The target was CopZ, a bacterial copper chaperone. The site combined a largely acidic helical surface with adjoining loops and a short helical stretch bearing a histidine and a cysteine.

Target sequence: MTQEIIQVEGMSCEHCKNAVESALAKLNGVSSAEVNLAKNNVRVEYNDSKANIERMKEAIEDQGYDVK

Starting nanobody (VHH) sequence: QVQLVESGGGVVQPGRSLRLSCAASGSLANLHGMGWYRQAPGKQRELVASIRIRSGRTNYADSVKGRFTISRDNSKNTMYLQMNSLKPEDTAVYYCYAVDKDYSAYYGPHLYYYWGQGTQVTVSS

Here is the predicted structure of the unmutated complex.
């Protein structure tokens, strides 16, 4: 399992947190996603044989948030 | 309101190239993404390529990877699709689209989609 932290702009609320976490949790190979609203990031754990960071960033952007 | 105008379609022989343009106008400050869909006769509309405005991240359908390139010129608010090594299977009406967003501090972004009227690409010998 690989851990990464993704910086995400525009997450200002619990609804934002839930939307991002849900979008990431639906991806094959992602085992957990935890948004930190105060730090504007999300910590992800994933199997790098099934998931990759670029697909996770795309999923966050599909929800309307900007990824650094 | 976002208005989109496509151009650059035409009839070309297999193996040739075309470059599509999509000019965006109107209220563009909150654009989130742009891209291209295509629809061949009797088929469902399919995503071809997309680009995110802020990050520049691109995405491509598997059928066009390595042959098509999406790009954008921020100074002209114009998006391009460079289509190389065209095949008869690429024959379709190509639609430009844009994603605009409206942001609420309580609920986050809400996405609005805008579409052009389409430009015909025909690949035939």
């Amino acid at each position: 399992m690989t851990q990464e932290i993704i910086q995400v702009e525009g997450m200002s609320c619990e609804h934002c947190k839930n939307a991002v976490e849900s979008a990431l949790a639906k991806l094959n190979g992602v085992s957990s996603a935890e948004v930190n609203l105060a730090k504007n990031n999300v910590r992800v754990e994933y199997n790098d044989s099934k998931a990759n960071i670029e697909r996770m960033k795309e999923a966050i952007e599909d929800q309307g948030y900007d990824v650094k | 309101q976002v208005q989109l105008v496509e151009s650059g379609g035409g009839v070309v022989q297999p193996g040739r190239s075309l470059r599509l343009s999509c000019a965006a106008s109107g209220s563009l400050a909150n654009l989130h993404g742009m891209g291209w869909y295509r629809q061949a006769p009797g088929k469902q509309r399919e995503l071809v390529a997309s680009i995110r405005i802020r990050s520049g991240r691109t995405n491509y359908a598997d059928s066009v990877k390595g042959r098509f390139t999406i790009s954008r010129d921020n100074s002209k608010n114009t998006m391009y699709l460079q289509m190389n090594s065209l095949k008869p299977e690429d024959t379709a009406v190509y639609y430009c689209y844009a994603v605009d967003k409206d942001y609420s501090a309580y609920y986050g972004p809400h996405l609005y989609y805008y579409w052009g009227q389409g430009t015909q690409v025909t690949v035939s010998s």

Residues were numbered sequentially along each chain, without an antibody numbering scheme. All structures and binding effects were computational predictions, and none was measured experimentally.

In the starting model, the binder's CDR2 mainly faced target E54, E58, E61 and D62, while CDR3 extended across target G10, S12, H15 and G64 to D66. Each design was made from, and compared with, the best one so far, termed the working design.

## Design 1: H32→D

For the binder carrying H32→D in CDR1, predicted association was strongly disfavored relative to the working design. The histidine had hydrogen-bonded to the backbone of target E61 and rested against G64. No reliable complex was obtained with aspartate, whose negative charge probably suited this acidic neighborhood poorly.

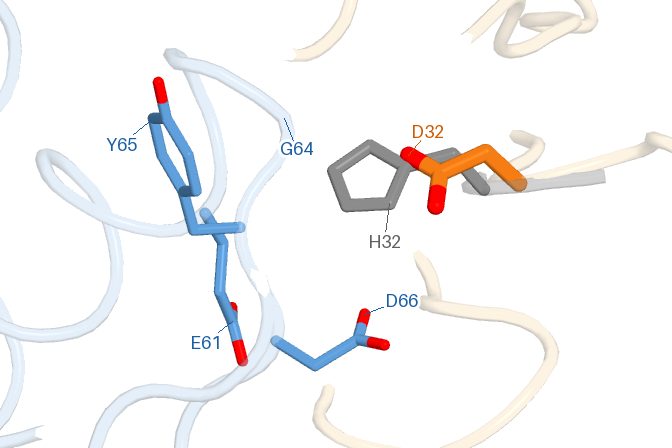
Binder H32→D near target E61, G64, Y65 and D66, with the old side chain in gray, the new one in orange and target residues in blue. In every panel, a dashed line is a polar contact in that particular model; the discussion ignores those that don't recur across predictions.

## Design 2: G108→M

With G108→M in CDR3, predicted affinity decreased. The glycine had only grazed target C13, C16 and Y65, and the mutant could not be placed with confidence. There may have been too little room for methionine.

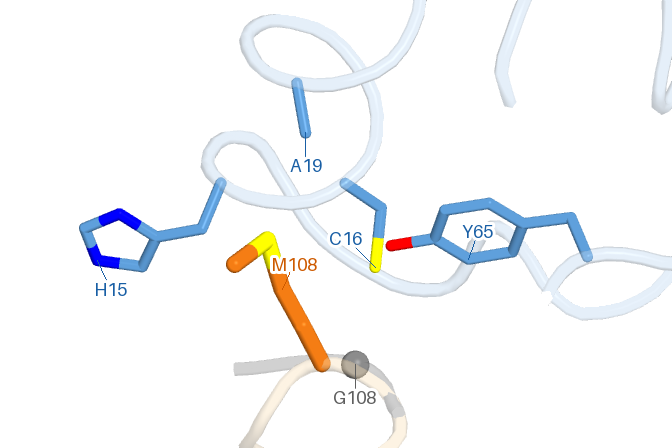
Binder G108→M near target H15, C16, A19 and Y65.

## Design 3: P109→L

The effect of P109→L in CDR3 was to reduce modelled target engagement. Proline had lain against target G64 and Y65, whereas leucine left the binding geometry uncertain. The compact ring may have both fitted this surface and stiffened the loop.

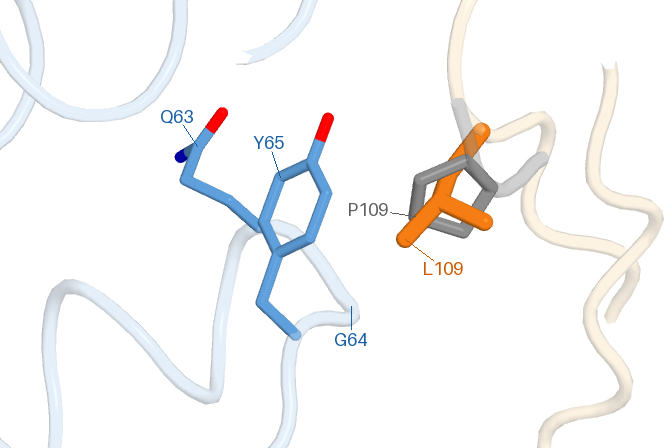
Binder P109→L near target Q63, G64 and Y65.

## Design 4: R57→K

For R57→K in CDR2, predicted association was disfavored. The arginine had formed salt bridges with target E54 and E61 and lain along E58, despite the nearby positive charge of target K57. Lysine kept the charge but gave no dependable model, suggesting that arginine's reach and broad guanidinium group mattered.

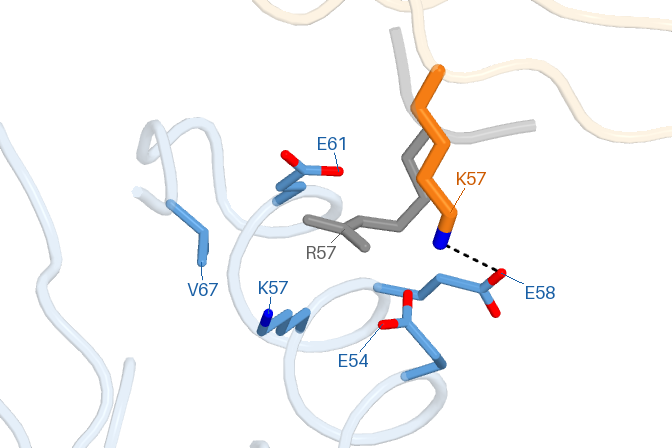
Binder R57→K near target E54, K57, E58, E61 and V67.

## Design 5: G108→N

With G108→N in CDR3, computed affinity decreased. Glycine's faint contact with target C13, C16 and Y65 again gave way to an unresolved arrangement. As both polar and hydrophobic replacements fared worse, the position probably needed glycine's small size or backbone freedom.

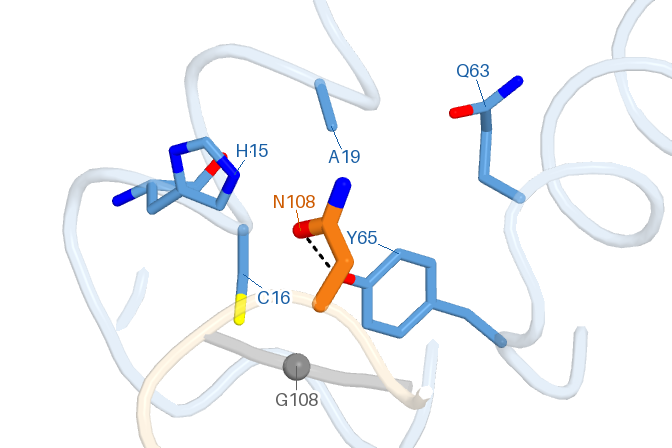
Binder G108→N near target H15, C16, Q63 and Y65.

## Design 6: R54→Y/R57→D/Y107→S

Together, R54→Y/R57→D/Y107→S sharply reduced predicted engagement. In CDR2, R54 had paired with target E9 and D66, and R57 with target E54 and E61; in CDR3, Y107 had leaned on target H15. No reliable complex emerged, and this design alone could not apportion the loss among the mutations.

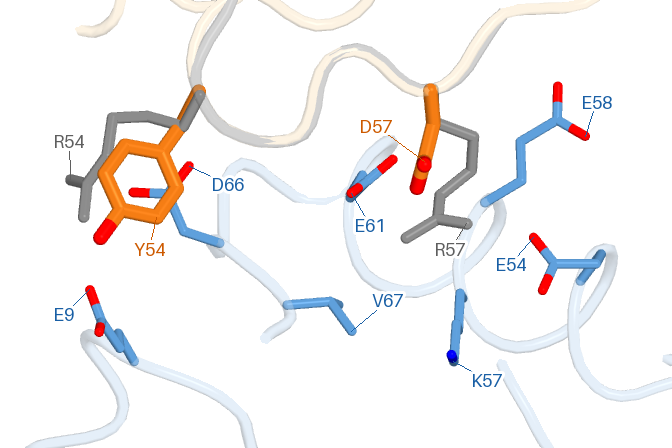
Binder R57→D and R54→Y, superimposed on the earlier design's pose, near target E9, E54, E58, E61 and D66.

## Design 7: S55→R/N59→A/L111→Y

For the binder carrying S55→R/N59→A/L111→Y, predicted association was strongly disfavored. In CDR2, S55 and N59 had hydrogen-bonded to target E61 and E58, respectively, while L111 in CDR3 had brushed target D62, Q63 and G64. The mutant's placement was uncertain. Lost hydrogen bonds or crowding could have been responsible, but no mutation was isolated.

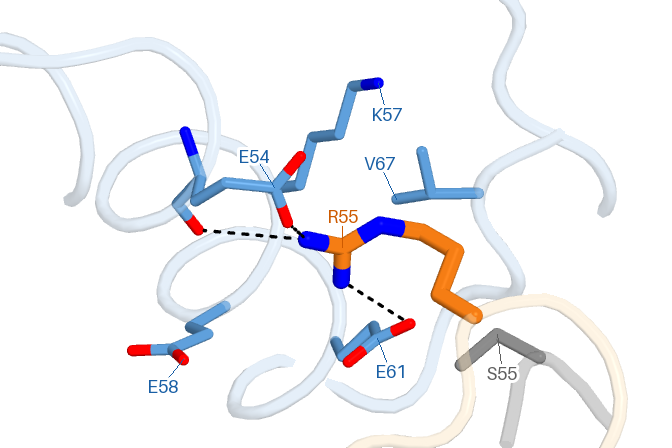
Binder S55→R near target E54, K57, E58 and E61.

## Design 8: R54→Y

With R54→Y alone in CDR2, predicted affinity increased, and this became the working design. Tyrosine gave up the salt bridges to target E9 and D66 but lay across D66, V67 and K68. Binder H32 also gained a hydrogen bond to target D66, and binder R57 one to the target K68 backbone. A broad aromatic surface apparently suited this spot better than a positive charge.

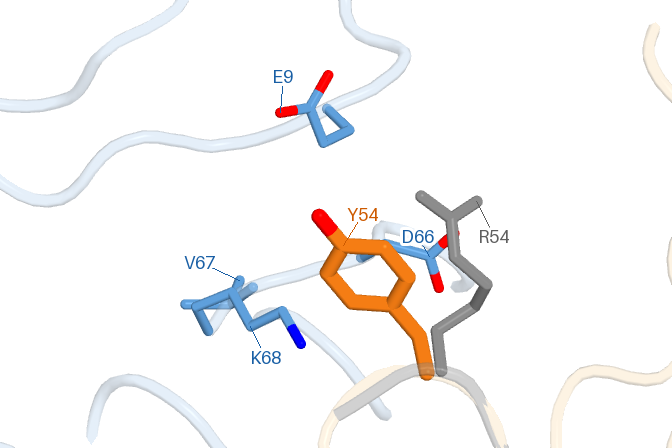
Binder R54→Y near target E9, D66, V67 and K68.

## Design 9: R57→D

The effect of R57→D in CDR2 was a large reduction in modelled engagement. Arginine had bridged target E54 and E61 and reached the K68 backbone; aspartate yielded no trustworthy pose and was probably repelled by the glutamates. This mutation may also explain much of the loss in design 6.

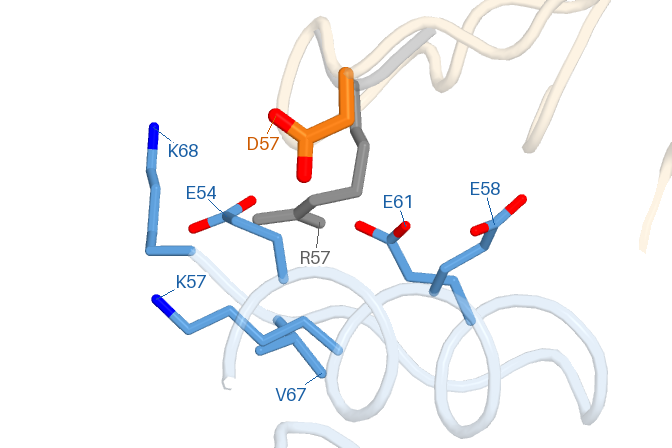
Binder R57→D, superimposed on the earlier design's pose, near target E54, K57, E58, E61 and K68.

## Design 10: R52→K

For R52→K in CDR2, predicted association was favored, and the mutation joined R54→Y in the working design. Lysine retained arginine's contact with target E61 and salt bridge to D62, and fitted more closely against D62. Binder Y54 gained a hydrogen bond to target E9, while binder H32 lost some contact with target E61. The slimmer cation may have settled more easily beside these acidic residues.

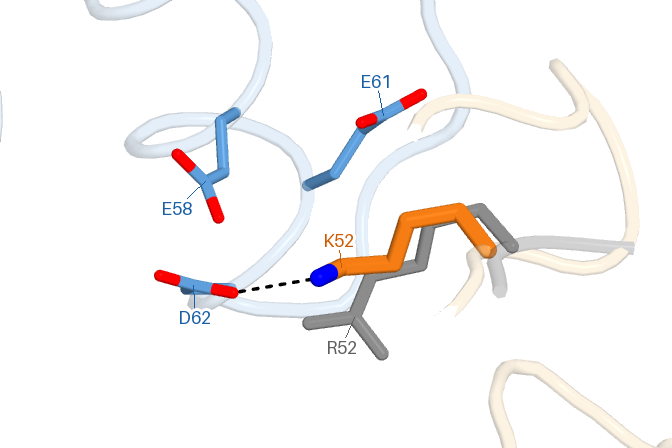
Binder R52→K near target E58, E61 and D62.

## Design 11: D102→T

With D102→T in CDR3, predicted affinity roughly matched that of the working design, which was retained. Neither residue made lasting contact with the target, consistent with the small effect of removing this charge.

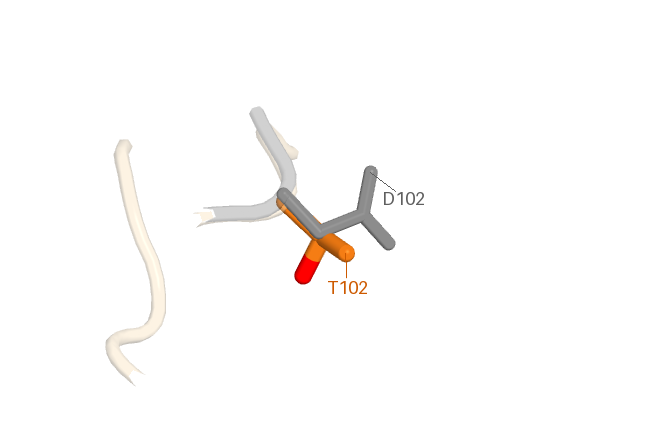
Binder D102→T, with no target residue close enough to be drawn.

## Design 12: D100→M

After D100→M in CDR3, modelled engagement was comparable, and the mutation was not kept. Neither aspartate nor methionine touched the target consistently, so the added hydrophobic surface apparently found no partner.

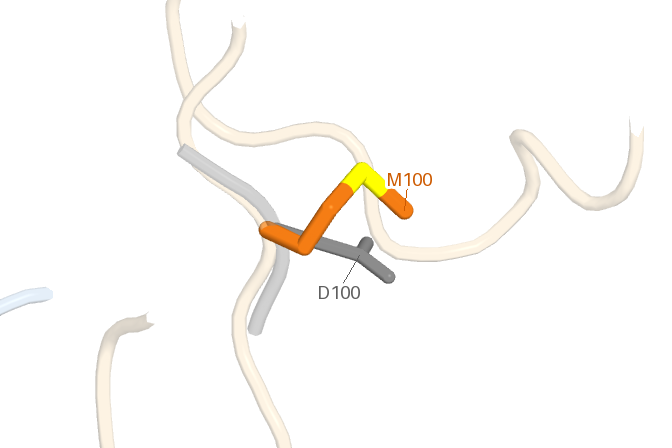
Binder D100→M, with no target residue close enough to be drawn.

## Design 13: Y103→W

For Y103→W in CDR3, predicted association was on par with the working design, and tyrosine stayed. Tryptophan lost the hydrogen bonds to target S12 and the G10 backbone, but still covered G10 and now reached Y65. The wider ring may have offset the lost polar contacts.

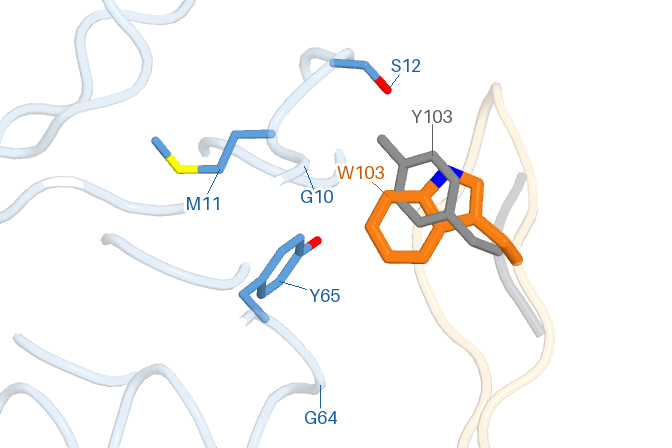
Binder Y103→W near target G10, S12, G64 and Y65.

## Design 14: K52→H

With K52→H in CDR2, computed affinity decreased. Histidine still sat against target E61 and D62, but the salt bridge to D62 became a hydrogen bond. Because histidine is mostly neutral, this suggested a preference for a full positive charge, best supplied here by lysine.

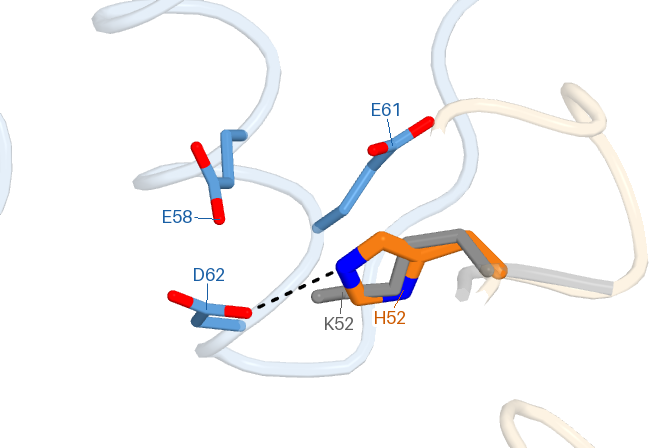
Binder K52→H near target E58, E61 and D62.

## Design 15: K101→R

The effect of K101→R in CDR3 on predicted engagement was negligible, and the working design was unchanged. Arginine preserved the hydrogen bond to the target G64 backbone and the salt bridge to D66. Binder H32 regained contact with target E61, but binder K52 loosened against target D62 and binder Y103 lost its hold on target G10, possibly cancelling any benefit.

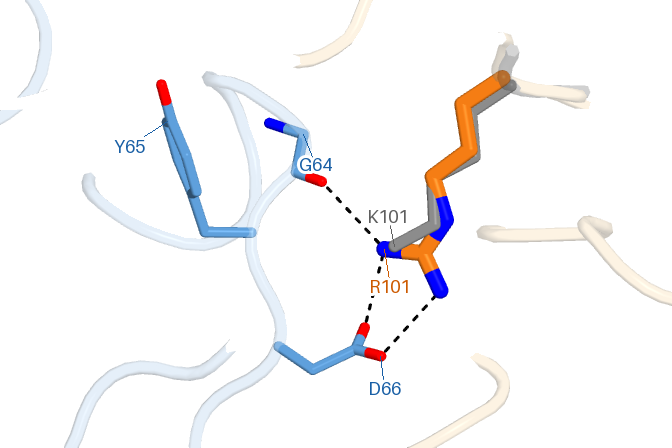
Binder K101→R near target G64, Y65 and D66.

## Design 16: N59→Y

For N59→Y in CDR2, predicted association was on par with the working design, and asparagine was retained. Its hydrogen bond and close contact with target E58 gave way to a glancing touch by tyrosine, suggesting that this interaction was dispensable.

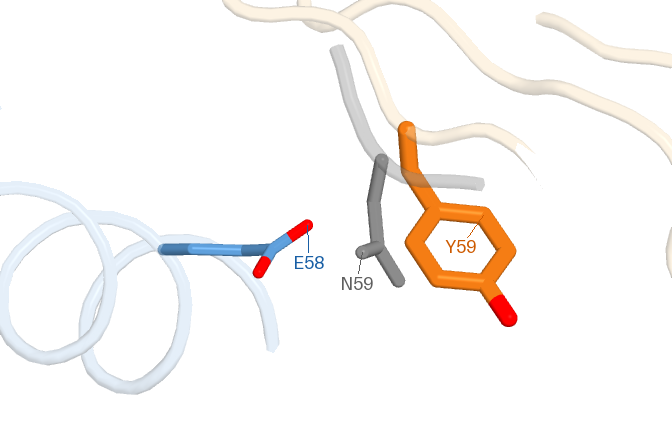
Binder N59→Y near target E58.

## Design 17: G33→A/K101→R/D102→T

With G33→A/K101→R/D102→T, predicted affinity increased, and all three mutations were adopted. In CDR3, R101 kept lysine's bonds to target G64 and D66 and pressed closer to G64. Binder positions 33 (CDR1) and 102 (CDR3) made no persistent target contact before or after, so the contacts did not fully explain the gain. K101→R and D102→T had each been neutral alone. Alanine might have steadied CDR1, but G33→A was never tested separately, and the gain may have required the combination.

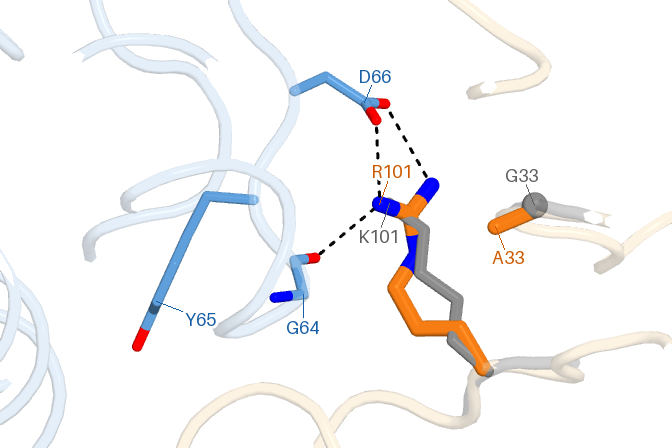
Binder K101→R and G33→A, with target G64, Y65 and D66.

## Final design and target preferences

Design 17 was the best overall, carrying G33→A/R52→K/R54→Y/K101→R/D102→T. It was predicted to bind far better than the starting nanobody, with a confidently modelled interface.

Final sequence: QVQLVESGGGVVQPGRSLRLSCAASGSLANLHAMGWYRQAPGKQRELVASIKIYSGRTNYADSVKGRFTISRDNSKNTMYLQMNSLKPEDTAVYYCYAVDRTYSAYYGPHLYYYWGQGTQVTVSS

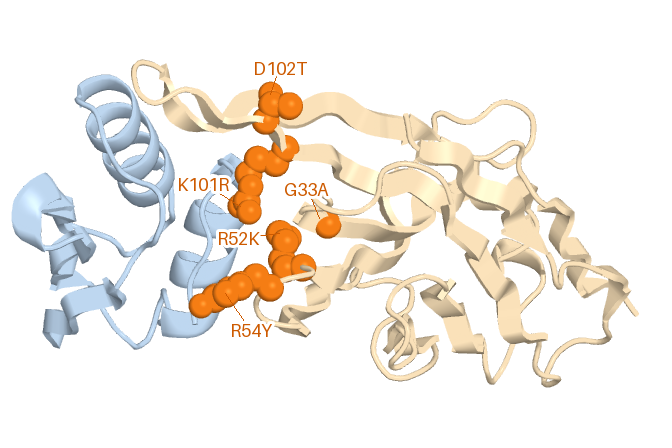
The final complex, with the target in pale blue, the binder in pale orange and side chains that differ from the start as orange spheres.

The predictions favored specific cations against the target's acidic residues: arginine at binder position 57 for target E54 and E61, lysine at 52 for target D62, and lysine or arginine at 101 for target D66, with arginine in the best combination. At binder position 54, they favored tyrosine lying across target D66 to K68 over another salt-bridging arginine.

They also favored retaining binder H32, G108 and P109, which lay near target G64 or Y65. Binder position 103 accepted either tyrosine or tryptophan over target G10, and single substitutions at 59, 100 and 102 mattered little. Binder S55 and Y107 kept their contacts with target E61 and H15 but were never varied alone. The predictions argued against aspartate at binder positions 32 and 57, lysine at 57, histidine at 52, larger residues at 108 and leucine at 109.